Scientist: The target is phosphoenolpyruvate carboxykinase: MAKRLWSVFTEDMDHCYFSGSPYVERHHIFEGRQGYKEKSENRGFVIPLRYDLHPNGASFKATPENQQIDDKLKRMAQEYYEAHYGSREQFRQEFGRNYLD

The starting binder is this nanobody, numbered sequentially along its chain: QVQLVESGGGLVQAGGSLRLSCAASESISSIYRMGWFRQAPGPEREFVATIQIKGGTAYYRNSVKGRFTISRDNAKNTVYLQMNNMKPEDTAVYYCAALAPSPTNRYLKKRYWGQGTQVTVSS

Colleague: All the structures and shifts in binding here are predictions, not measurements.

Scientist: Does changing the binder's Arg33 to Tyr, Leu108 to Gln and Arg111 to Leu leave binding better or worse?

Colleague: Far worse, by prediction. Both arginines form salt bridges with the target's Asp12, which neutral replacements cannot do, and Leu108 rests against target Phe9 and Thr10. The variant has no reliable placement, so its own contacts are unknown.

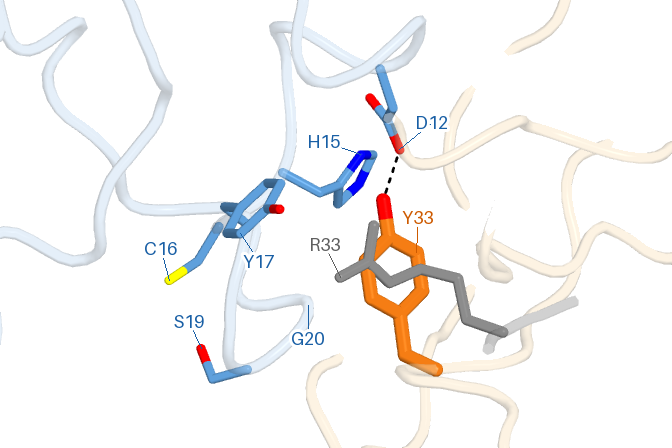
Arg33 to Tyr near target Asp12 and Cys16, with the old side chain gray, the new one orange and target residues blue. Only one of the repeated predictions is pictured each time, with dashes for its possible hydrogen bonds; the text counts only contacts that most of the models share.

Scientist: The starting design remains the current lead, then. Do Tyr59 to Asp, Asn105 to Ser and Lys109 to Phe improve or worsen its binding?

Colleague: They worsen predicted binding greatly, and no clear pose emerges. Asp removes the ring lying on target Gly20, Ser21 and Pro22, while Phe has no amine to offer the backbone of target Tyr17. Either could matter; binder Asn105 only grazes the surface.

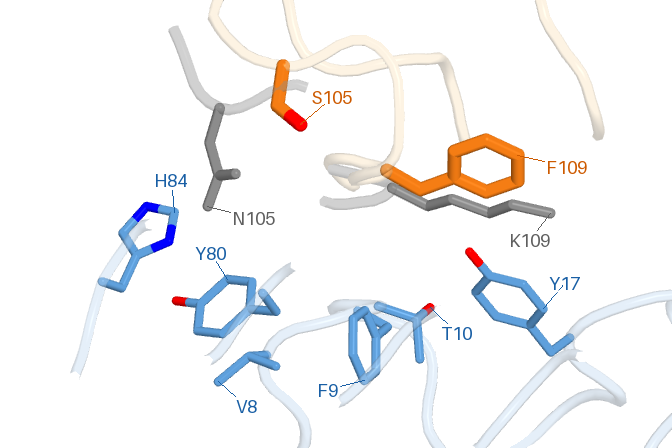
Lys109 to Phe and Asn105 to Ser, overlaid on the lead's pose near target Phe9, Tyr17 and His84.

Scientist: What is your verdict on Leu99 to Phe with Tyr107 to Trp, both in CDR3: help, hindrance or neither?

Colleague: A large predicted hindrance. Phe99 still meets target Asp12. Trp107 keeps the target's Phe9 and Glu79 and adds hydrogen bonds, but trades target Tyr80 and His84 for Met76. Nearby binder lysines also lose packing, so the bulkier pair may unsettle the loop.

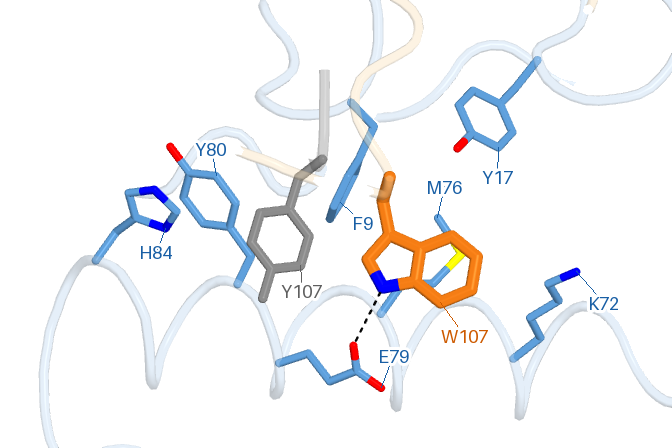
Tyr107 to Trp among target Phe9, Met76, Glu79 and Tyr80.

Scientist: Estimate whether the binder's Leu99 to Ala, Leu108 to Asp and Arg111 to Tyr improve, impair or maintain binding.

Colleague: They are expected to impair it severely, leaving no dependable pose. Ala offers target Asp12 less to lean on, Tyr cannot pair with its charge, and the new Asp brings negative charge near an already acidic loop.

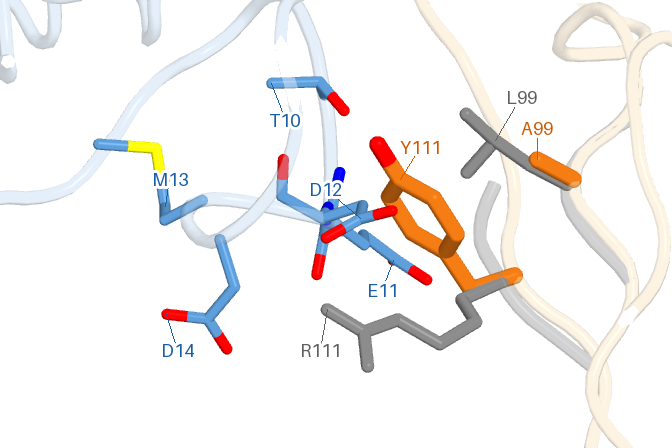
Arg111 to Tyr and Leu99 to Ala, overlaid near target Glu11 and Asp12.

Scientist: Does the binder tolerate Gln52 to Asp, Ala100 to Ser and Thr104 to Arg without losing affinity?

Colleague: No, predicted affinity drops sharply. Gln52 hydrogen-bonds to the backbone of target Ser19, which the shorter Asp hardly reaches. Binder Arg33 also loses its bond to target Cys16, although binder Lys65 gains one to target Tyr23. Positions 100 and 104 make no lasting contact either way, but could affect loop shape.

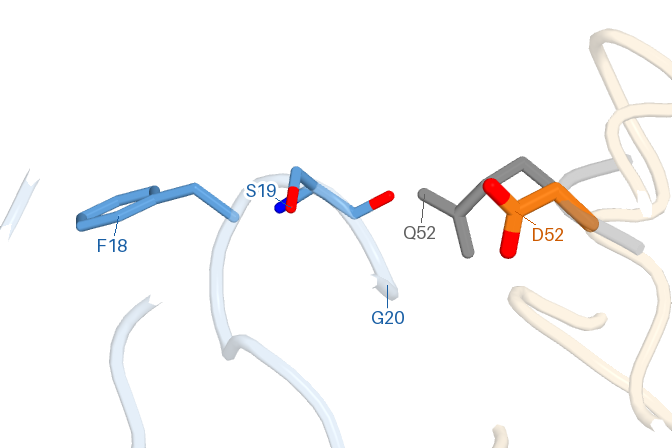
Gln52 to Asp beside target Phe18, Ser19 and Gly20.

Scientist: Would Gln52 to Asn with Tyr107 to Ser help or hurt the binder?

Colleague: Hurt, badly, in the prediction, with the pose unresolved. Asn may be too short for the bond to target Ser19, and Ser gives up a ring nestled against the target's Phe9, Glu79, Tyr80 and His84.

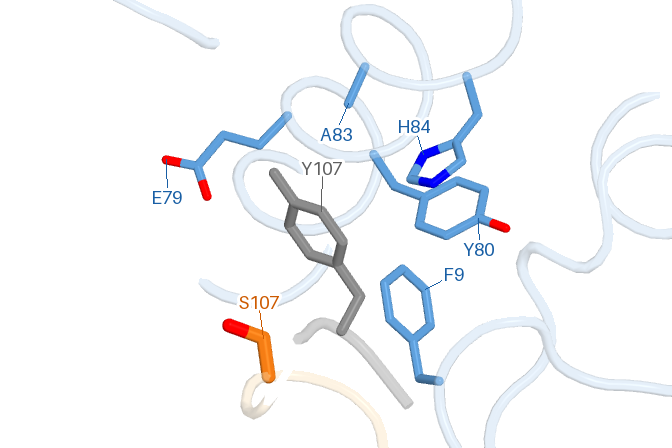
Tyr107 to Ser near target Phe9, Glu79, Tyr80 and His84.

Scientist: Tell me whether the binder does better or worse with Arg33 to Pro, Tyr107 to Phe and Arg111 to Gly.

Colleague: Much worse, as modelled, and it cannot be placed with confidence. Phe keeps a ring, but both charged partners of target Asp12 disappear. Rigid Pro and flexible Gly could also disturb the backbone.

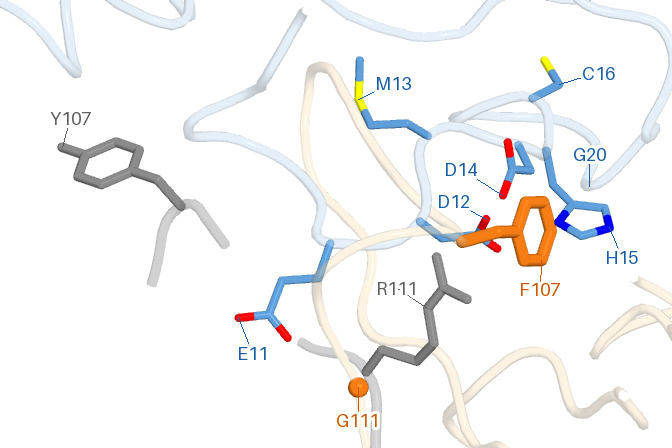
Tyr107 to Phe and Arg111 to Gly, overlaid with target Glu11, Asp12 and His15.

Scientist: Can you tell me whether the binder's Leu108 to Tyr and Arg111 to Leu improve or worsen binding?

Colleague: They worsen computed binding substantially. Tyr108 spreads across target Val8 through Glu11 and hydrogen-bonds to that glutamate. Leu111 keeps the packing and backbone bond but loses the salt bridge to target Asp12. These contacts don't readily explain so large a drop.

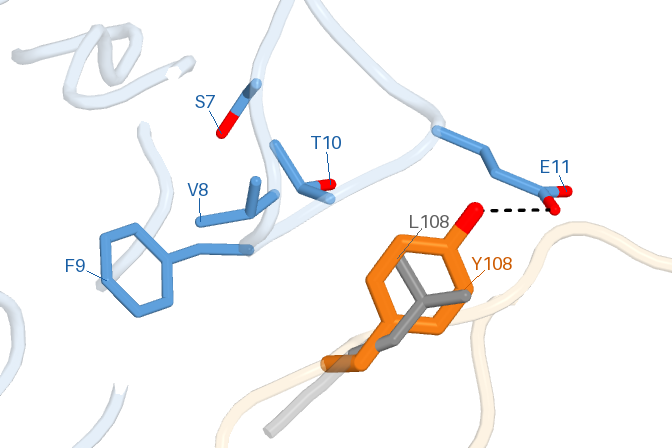
Leu108 to Tyr along target Val8, Phe9, Thr10 and Glu11.

Scientist: Your verdict on the binder's Arg33 to Lys, Tyr59 to Ala and Lys110 to Arg?

Colleague: A major predicted hindrance, with no settled pose. Charges are preserved, but Lys may not span target Asp12 and the Cys16 backbone as Arg33 does, and Ala strips away the ring covering target Pro22.

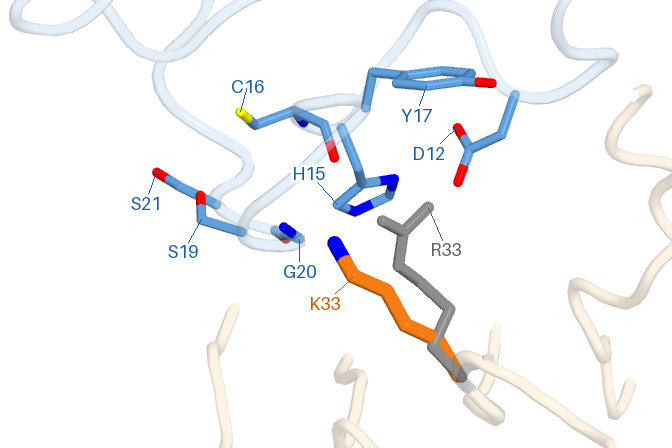
Arg33 to Lys, overlaid near target Asp12 and Cys16.

Scientist: Estimate the effect of Tyr59 to Ser, Leu99 to Phe and Leu108 to Ile in the binder.

Colleague: They are expected to impair binding heavily. Without a trustworthy pose I can only infer why: Ser may lose packing at target Pro22, Phe may crowd target Asp12, and Ile branches differently beside target Thr10.

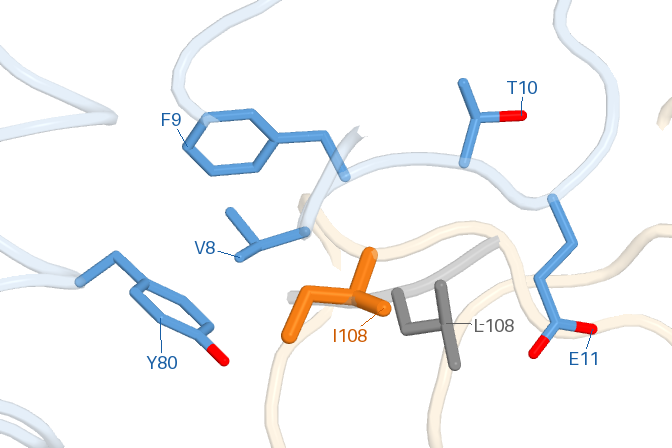
Leu108 to Ile beside target Phe9 and Thr10.

Scientist: Are the binder changes Thr50 to Val and Tyr107 to His tolerated?

Colleague: No, predicted affinity falls, though less drastically. Val50, like Thr, only brushes the target. His107 keeps target Phe9 but loses the helix residues Glu79, Tyr80 and His84, suggesting that this smaller, more polar ring fills the site poorly.

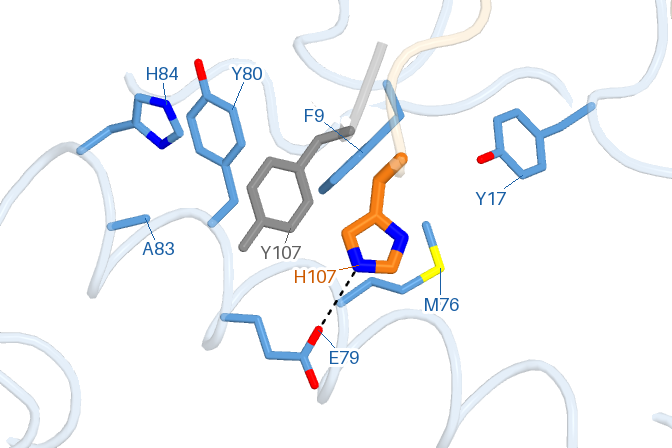
Tyr107 to His near target Phe9, Glu79, Tyr80 and His84.

Scientist: Would Leu99 to Asn, Leu108 to Arg and Arg111 to Lys help or hurt the binder?

Colleague: Hurt considerably, by prediction, and the placement is uncertain. Two leucines that sit against target Asp12, Phe9 and Thr10 become polar, which may cost packing. Lys retains the positive charge, and its effect cannot be separated out.

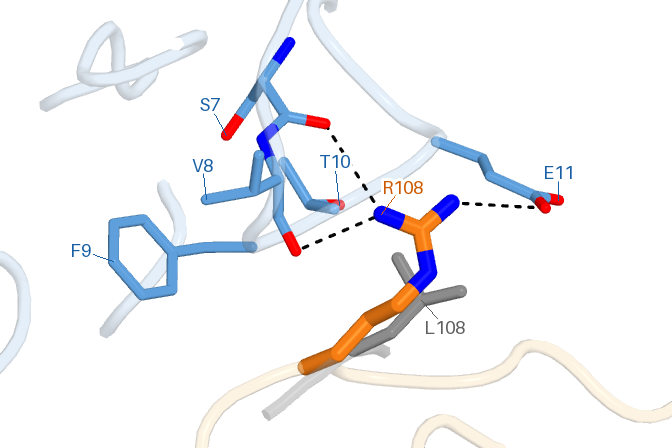
Leu108 to Arg near target Phe9, Thr10 and Glu11.

Scientist: Is the binder better or worse than the current lead with Tyr107 to Met, Leu108 to Asp and Lys109 to Arg?

Colleague: Far worse in modelled binding, with no convincing pose. Met lacks a flat ring for the target helix, and Asp may be repelled by target Glu11. Arg is the most conservative change of the three.

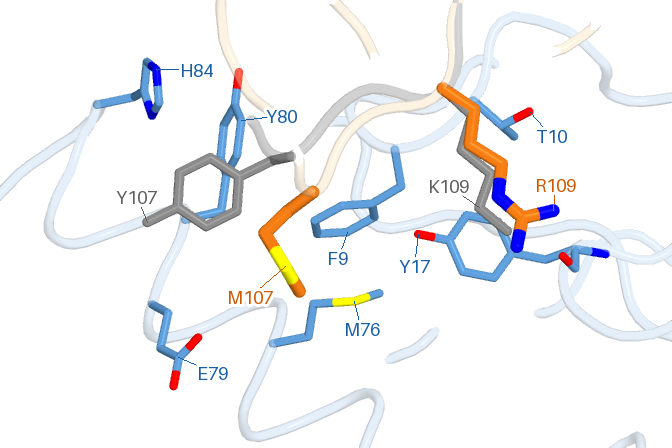
Lys109 to Arg and Tyr107 to Met, overlaid near target Phe9, Tyr17 and Tyr80.

Scientist: Do the binder's Tyr59 to Asn, Tyr107 to Phe and Lys109 to Arg improve or worsen binding?

Colleague: They improve predicted binding, and this design becomes the current lead. Phe107 keeps the old ring's contacts and adds target Ala83, a suitably nonpolar neighbor. Arg109 preserves the backbone pairing with target Phe9 and Glu11 and makes an extra hydrogen bond to target Tyr17. Asn59 still touches target Pro22 and bonds to the Gly20 backbone. Binder Leu108 loses target Phe9, and no single change can take the credit.

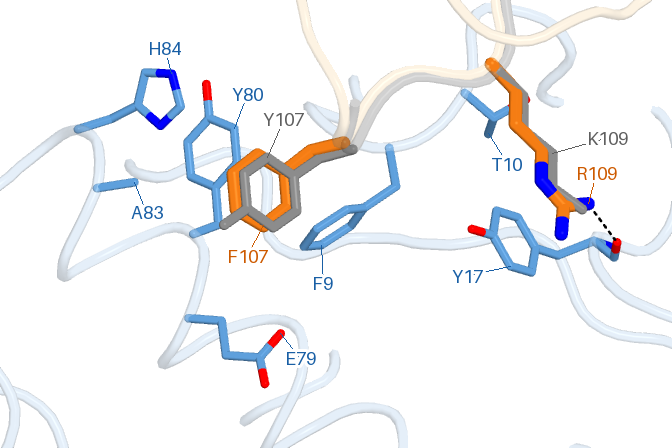
Tyr107 to Phe and Lys109 to Arg among target Phe9, Tyr17, Tyr80 and Ala83.

Scientist: On that new lead, are Arg33 to Lys, Leu99 to Thr and Leu108 to Asp a help or a hindrance?

Colleague: A severe predicted hindrance, leaving the pose in doubt. Two partners of target Asp12 change together, and an acid again replaces the leucine against target Thr10, plausibly weakening the hold on that loop.

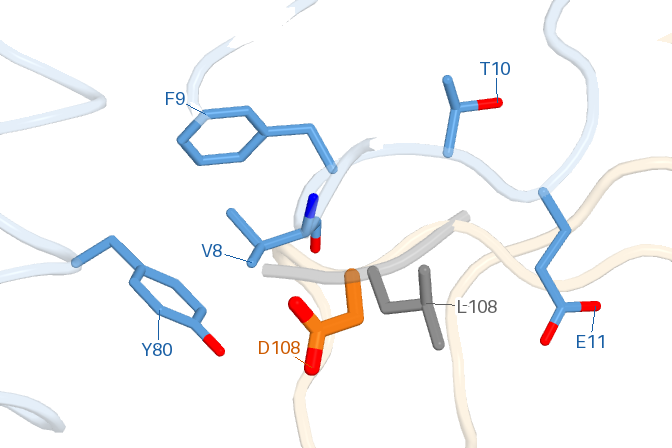
Leu108 to Asp, overlaid near target Thr10 and Glu11.

Scientist: Estimate how the binder fares with Asn59 to His, Leu108 to Tyr and Arg109 to Tyr.

Colleague: Binding is expected to suffer greatly, and no firm pose appears. Tyr109 probably cannot reproduce arginine's hydrogen bonds to target Tyr17, while the other new rings must find room beside target Pro22 and Thr10.

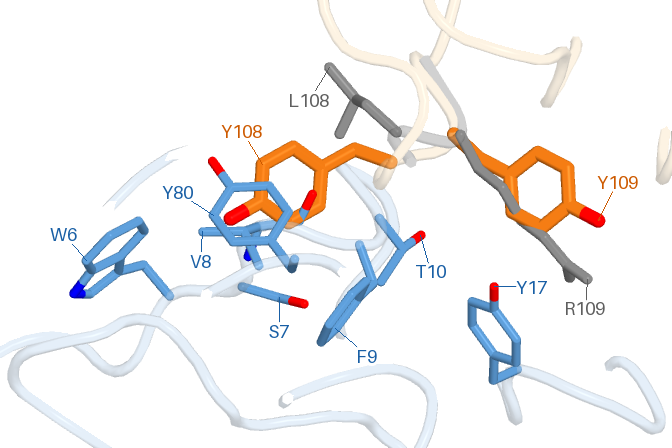
Arg109 to Tyr and Leu108 to Tyr, overlaid near target Phe9, Thr10 and Tyr17.

Scientist: Does the binder tolerate Thr50 to Phe with Arg111 to Lys?

Colleague: Yes, predicted affinity even improves, so both join the current lead. Thr50 only skims target His15, whereas the larger Phe rests against it. Lys111 keeps a backbone bond to target Glu11 and lies against Glu11 and Asp12 without the salt bridge, so that bridge seems dispensable here. Binder Arg33 gains a bond to the target's Tyr17 backbone, while binder Gln52 leaves target Gly20. Either change could drive the gain.

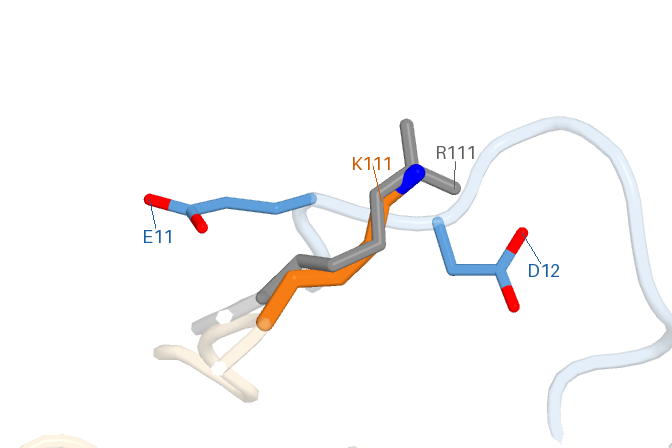
Arg111 to Lys beside target Glu11 and Asp12.

Scientist: Would Arg109 to Val and Lys110 to His help or hurt that lead?

Colleague: Hurt a great deal, as computed, with no reliable placement. Val's side chain cannot hydrogen-bond to target Tyr17, and mostly neutral His is a poor substitute in the salt bridge to target Glu11.

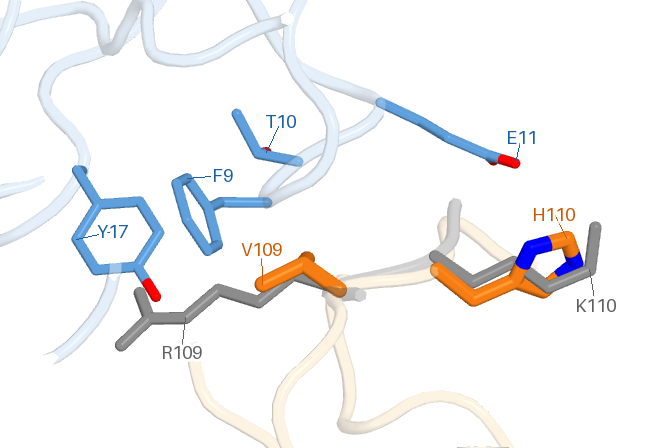
Arg109 to Val and Lys110 to His, overlaid near target Glu11 and Tyr17.

Scientist: Tell me whether Asn59 to Trp, Arg109 to Asn and Lys110 to His leave the binder better or worse.

Colleague: Far worse, by prediction, and again the pose is unclear. Asn109 probably lacks the reach for target Tyr17, His110 likely forfeits the pairing with target Glu11, and Trp may crowd target Pro22.

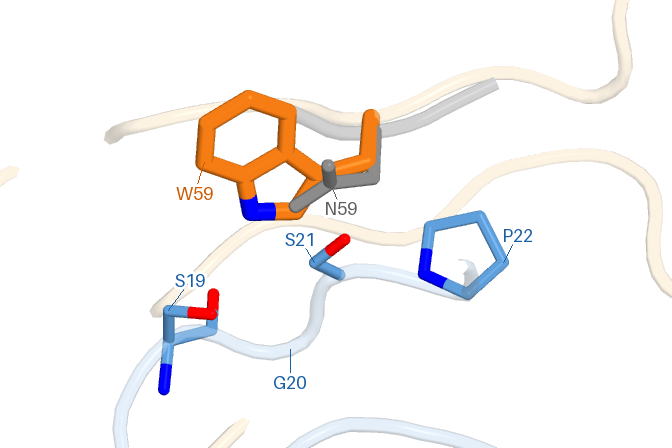
Asn59 to Trp, overlaid near target Gly20, Ser21 and Pro22.

Scientist: Which design is best overall?

Colleague: The one carrying Thr50 to Phe, Tyr59 to Asn, Tyr107 to Phe, Lys109 to Arg and Arg111 to Lys. It has a confidently modelled interface and is predicted to bind far better than the start: QVQLVESGGGLVQAGGSLRLSCAASESISSIYRMGWFRQAPGPEREFVAFIQIKGGTANYRNSVKGRFTISRDNAKNTVYLQMNNMKPEDTAVYYCAALAPSPTNRFLRKKYWGQGTQVTVSS

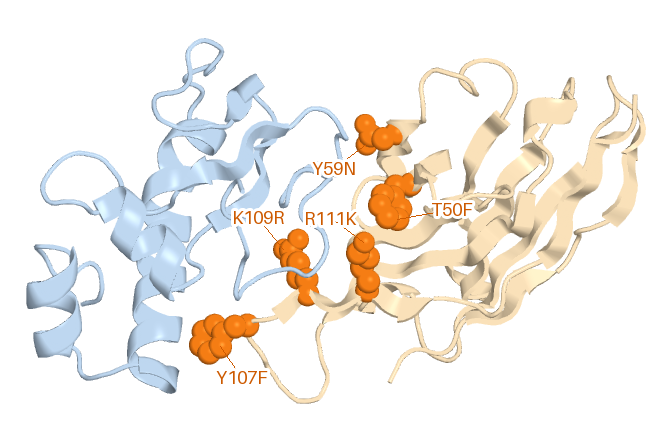
The final complex, with the target pale blue, the binder pale orange and side chains that differ from the start as orange spheres.

Scientist: What does this target want from a binder?

Colleague: The predictions favor a CDR3 whose backbone pairs with target Phe9 and Glu11. On it, they favor Phe107 between target Phe9 and the helix, a long hydrogen-bond donor like Arg109 at target Tyr17, and positive charge facing the acidic loop. Binder Lys110 pairs with target Glu11, and CDR1's Arg33 with target Asp12, while Lys can serve at binder position 111. In CDR2, they favor aromatic Phe50 on target His15, Gln52 reaching the target backbone, and compact Asn59 beside target Pro22.

They disfavor designs that replace the binder's Arg33, Gln52, Leu99 or Leu108, remove positive charge from 109 to 111, or put Trp, His, Ser or Met at 107. Every change comes in a group, though, so these preferences are inferences: Phe107, Arg109 and Lys111 each also appear in designs predicted to bind far worse.